# Editing a nanobody against a Sphingomonas YCII-related protein

The target was the YCII-related domain-containing protein from Sphingomonas sp. Leaf343.

Target sequence: MDTYRNRTSGNIMKSYFCKYIPPRPDFFATMTPVETNVMSDRDAWQTTLLNHGLIAAHGSVDDADGRYDVVIYTVATYDDVRDVTAEDPLIRSGIGSYQIFDMPVLRTL

Starting nanobody, numbered sequentially along the chain: EVQLVESGGGLVQPGGSLRLSCTASGMISDIIVSGWYRQAPGNQRELAATILGKHIRKYADSVKGRFTISRDKNTVYLQMNSLKPEDTAVYYCHLFARGIGGSYQDYWGQGTQVTVSS

All structures and binding effects described here were computed rather than measured.

## CDR3 and CDR1 near target W45

The first variant combined S103->G and Y104->H in the binder's CDR3. S103 had only grazed target D41, while Y104 had rested against target D41, W45 and P89. The pair was predicted to weaken binding, and the starting design remained the parent sequence. No reliable bound structure emerged, and the loss could not be assigned to either edit.

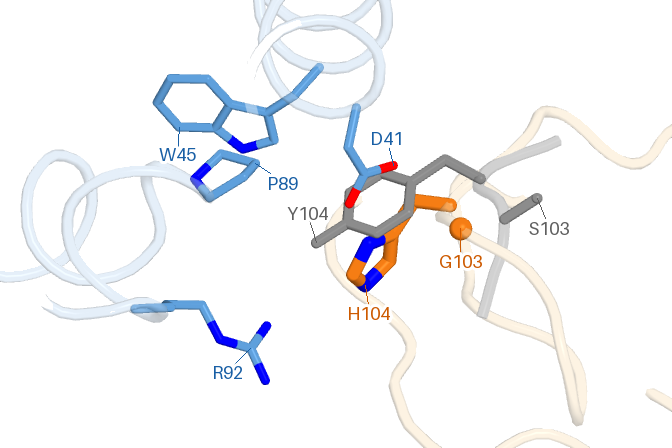
S103->G and Y104->H near target D41, W45, P89 and R92, with old side chains gray, new ones orange and target residues blue. Here and below, any dashes link polar atoms that lie close in one sampled model; a bond that most other predictions lack is treated as absent in the text.

I32->V trimmed a CDR1 residue that had brushed target W45 and R92. With it introduced, predicted affinity rose, and this variant became the parent sequence. V32 still brushed W45. Elsewhere, binder L52 gained contact with target L49, while binder Y104 lost W45. The smaller side chain may have let the loops settle differently.

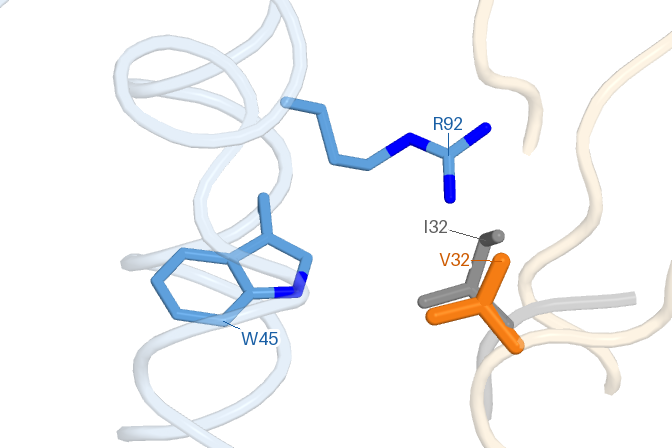
I32->V beside target W45 and R92.

Next came F96->Y with G101->S, both in CDR3. F96 had lain against target A44, W45 and T48, and G101 had made no consistent contact. The computed verdict was strongly unfavorable, and both edits were dropped. Without a dependable model of the complex, the added hydroxyl on the ring and the loss of a flexible glycine were both possible causes.

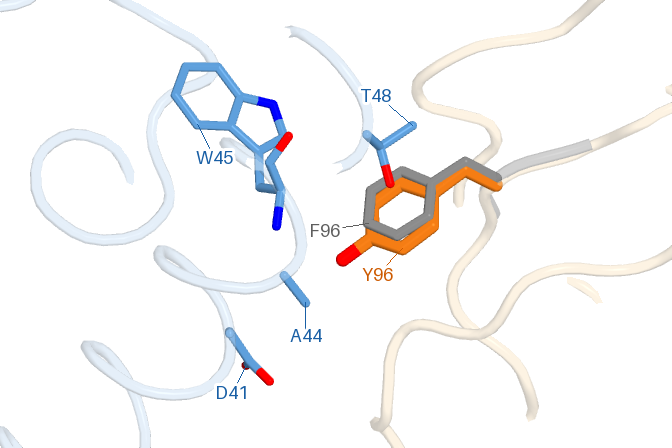
F96->Y beside target D41, A44, W45 and T48.

S34->A in CDR1 arrived with R57->I in CDR2. S34 had lightly touched target H52, and R57 had skimmed target N11 and M13. Under these edits, modelled affinity moved upward, and both joined the parent sequence. A34 stayed near H52, and I57 kept only a faint contact with M13. Both swaps were toward nonpolar side chains, but the contacts neither explained the gain nor showed which mattered.

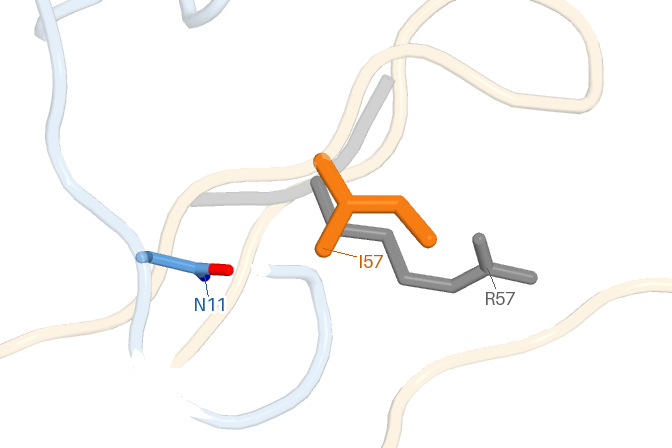
R57->I near target N11.

F96->Y then appeared alone, on the binder ring that lay against target A44, W45 and T48. It was predicted to weaken binding sharply and was discarded. Tyrosine kept all three neighbors, but binder Y104 lost target P89. A hydroxyl is costly to bury without a partner, and here it may also have nudged the rest of CDR3.

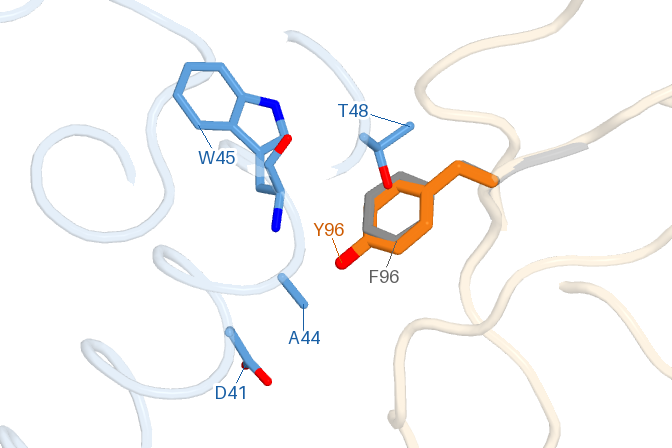
F96->Y alone, with target D41, A44, W45 and T48.

## CDR2 around target H52 and L54

T50->S removed a methyl group from a binder residue that had hydrogen-bonded to target H52 and pressed against it. Predicted affinity fell steeply, so T50 stayed. Serine kept both interactions, leaving no obvious explanation in the contacts. Threonine's methyl may have filled space or held the hydroxyl in position.

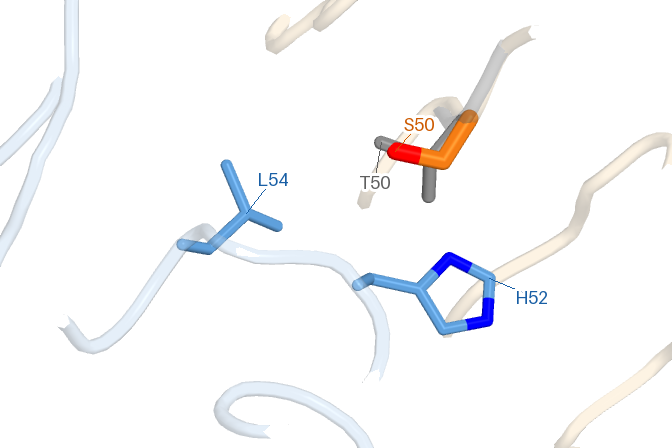
T50->S beside target H52 and L54.

Y59->F in CDR2 was paired with G102->K in CDR3. The old residues had made only glancing contact, Y59 with target T8 and G102 with target D41. The prediction was strongly unfavorable, and neither edit was kept. Neither new side chain held on to the target, and binder Y104 lost P89. Salt bridges formed from binder D30 to target R92 and from binder R98 to target D41, but they evidently did not compensate.

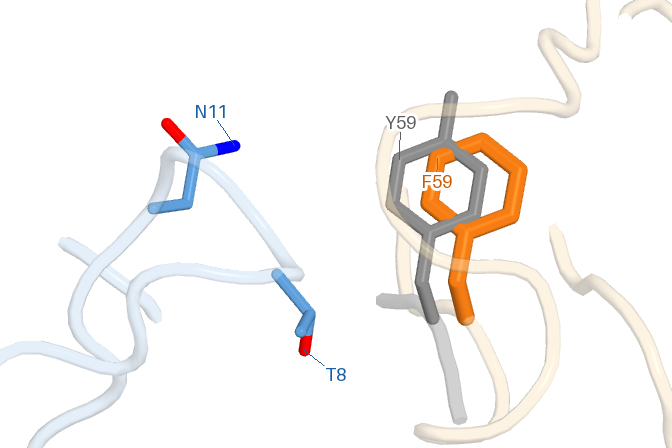
Y59->F near target T8 and N11.

K58->R kept the positive charge on a binder residue that had stretched across target M13, G53 and L54. Modelled affinity moved far downward, and the edit was set aside. The complex could no longer be placed with confidence. Perhaps this site accepted lysine's slim, flexible chain but not arginine's broad, flat tip.

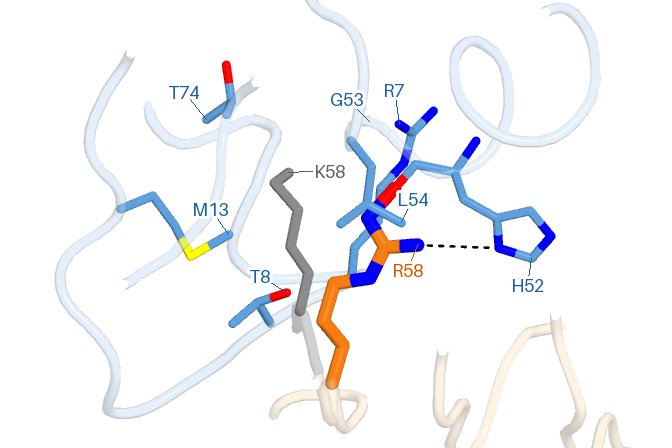
K58->R among target M13, H52, G53, L54 and T74.

L52->Y enlarged a binder side chain that had nestled among target L49, L54 and V84. It was expected to weaken binding greatly, so L52 stayed. Tyrosine retained those neighbors and even added a hydrogen bond to target W45. The likely problem was fit, with a long, polar-tipped ring occupying a hydrophobic patch that suited leucine.

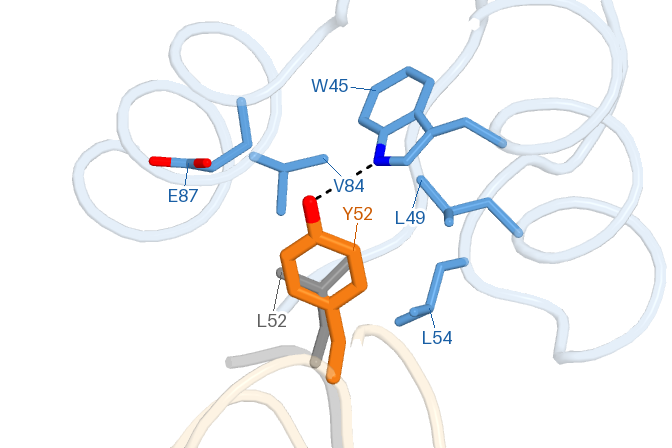
L52->Y among target W45, L49, L54, V84 and E87.

## The aromatic side chains of CDR3

Y59->E and F96->W came together. Binder Y59 had grazed target T8, and F96 had covered target A44, W45 and T48. With both introduced, computed affinity fell heavily, and the parent sequence stood. No trustworthy binding geometry was found. The larger ring might have crowded the target helix, though the new negative charge could also have contributed.

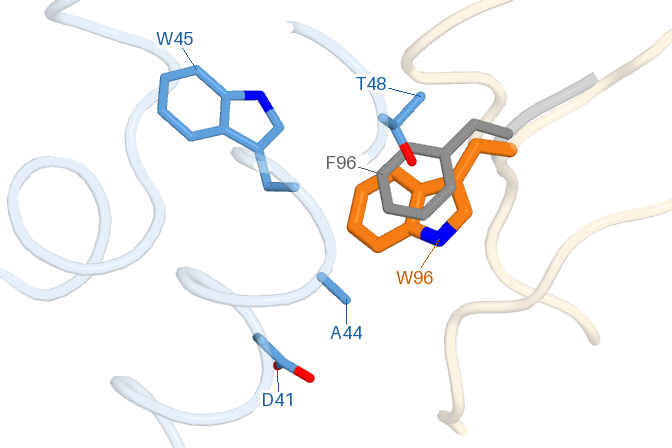
F96->W beside target D41, A44, W45 and T48.

Y104->W enlarged the binder ring that leaned on target D41 and P89. The predicted effect was strongly unfavorable, and the edit was not retained. Tryptophan kept D41 but lost P89. Proline often stacks well against aromatic rings, but the bulkier indole apparently could not take up tyrosine's position.

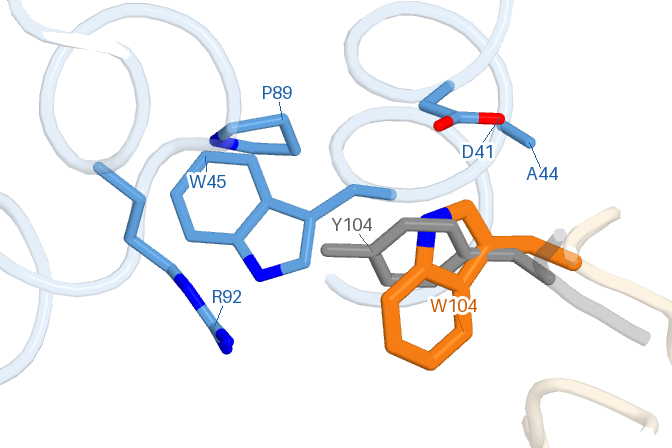
Y104->W near target D41, A44, W45, P89 and R92.

Y104->I put a branched aliphatic side chain in place of the same ring, between target D41 and P89. Modelled affinity moved sharply downward, and Y104 stayed. Isoleucine also held only D41. Binder K58 gained a hydrogen bond to the backbone of target G53, while binder L52 lost target V84. With larger and smaller replacements both missing P89, tyrosine's particular shape seemed to matter.

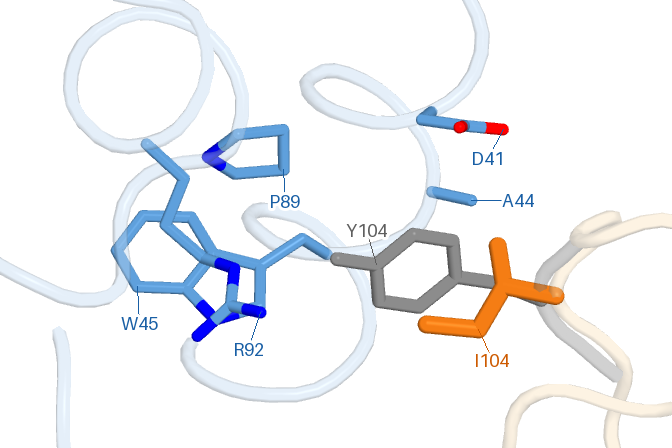
Y104->I near target D41, A44, W45, P89 and R92.

## CDR2 around target V84

I56->V shortened a binder side chain that had sat against target D80 and V84. It was predicted to strengthen binding and entered the parent sequence. Valine kept both contacts and added target V75. Shedding one carbon probably let it sit more snugly while remaining branched and hydrophobic.

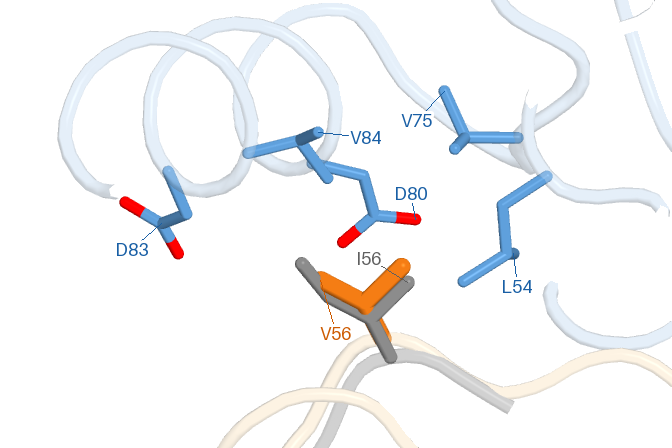
I56->V among target L54, V75, D80, D83 and V84.

L52->G removed the binder side chain that had filled the space among target L49, L54 and V84. Predicted affinity fell drastically, and the edit was dropped. No convincing bound arrangement remained. Glycine presumably left the patch uncovered and loosened the loop. Together with the tyrosine variant, this suggested a need for a medium-sized hydrophobic residue.

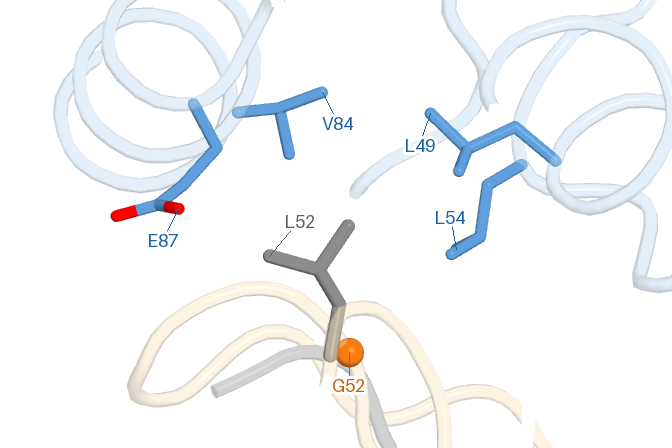
L52->G laid onto the parent sequence's pose, with target L49, L54, V84 and E87.

## Around target T48, H52 and D41

D106->Q removed a negative charge from a CDR3 residue that had just reached target T48. The computed effect on binding was roughly neutral, and the parent sequence kept D106. Glutamine formed a hydrogen bond to T48, which may have been worth little more than the bonds to water it replaced.

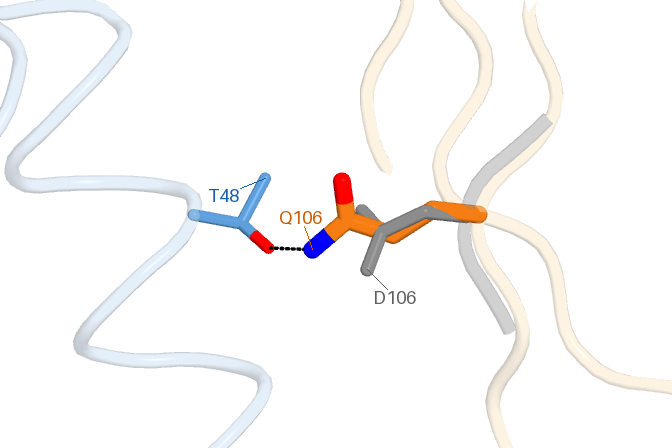
D106->Q beside target T48.

G35->D in CDR1 was combined with Y104->M. G35 had lain just within reach of target H52, and Y104 had rested on target D41 and P89. Modelled affinity moved far downward, and both edits were discarded. D35 pressed against H52 and hydrogen-bonded to it, but the binder shifted, and its T50 lost both the bond to H52 and contact with target L54. M104 missed P89, and binder V56 left target V75. New salt bridges to target R92 and D41 did not make up the difference. Crowding at H52 and loss of the tyrosine ring were both plausible causes.

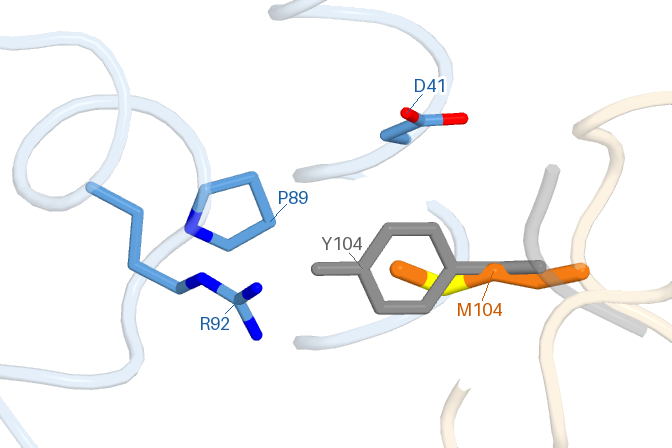
Y104->M near target D41, P89 and R92.

V56->N was paired with Y104->H. Binder V56 had touched target V75, D80 and V84, and Y104 had spanned target D41 and P89. The pair was predicted to weaken binding severely and was not kept. N56 hydrogen-bonded to the backbone of target A76 but lost V84. H104 hydrogen-bonded to D41 and touched W45 but lost P89. The binder shifted, with its V33, T50 and L52 losing target T48, L54 and L49, respectively. The new polar bonds seemingly could not repay the lost packing, though neither edit could be blamed alone.

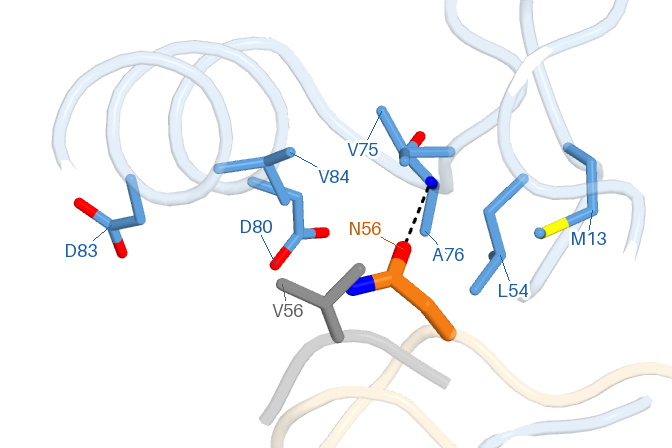
V56->N among target V75, A76, D80 and V84.

## What this target wants from a binder

The best design carried I32->V, S34->A, I56->V and R57->I. Its predicted binding was far better than that of the starting nanobody, and its interface was modelled with confidence.

Final sequence: EVQLVESGGGLVQPGGSLRLSCTASGMISDIVVAGWYRQAPGNQRELAATILGKHVIKYADSVKGRFTISRDKNTVYLQMNSLKPEDTAVYYCHLFARGIGGSYQDYWGQGTQVTVSS

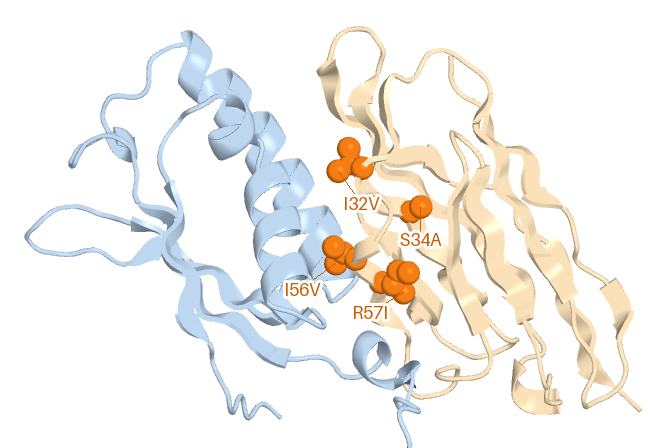
The final complex, with the target pale blue, the binder pale orange and the side chains that differ from the start as orange spheres.

The predictions favored a binder that surrounded target H52, with V33, Y37 and L47 against it and hydrogen bonds from T50 and H94. At position 50, threonine was much preferred to serine. On the target's hydrophobic patch, they favored leucine at binder position 52 for L49, L54 and V84, and a compact valine at 56 for V75 and V84, with lysine at 58 lying across M13, G53 and L54. In CDR3, they favored phenylalanine at 96 against target A44, W45 and T48, and tyrosine at 104 bridging target D41 and P89.

The predicted gains came from modest trims and nonpolar swaps. The changes to avoid were larger rings at binder positions 52, 96 and 104, an emptied position 52, and extra hydrogen bonds or salt bridges gained at the expense of close packing.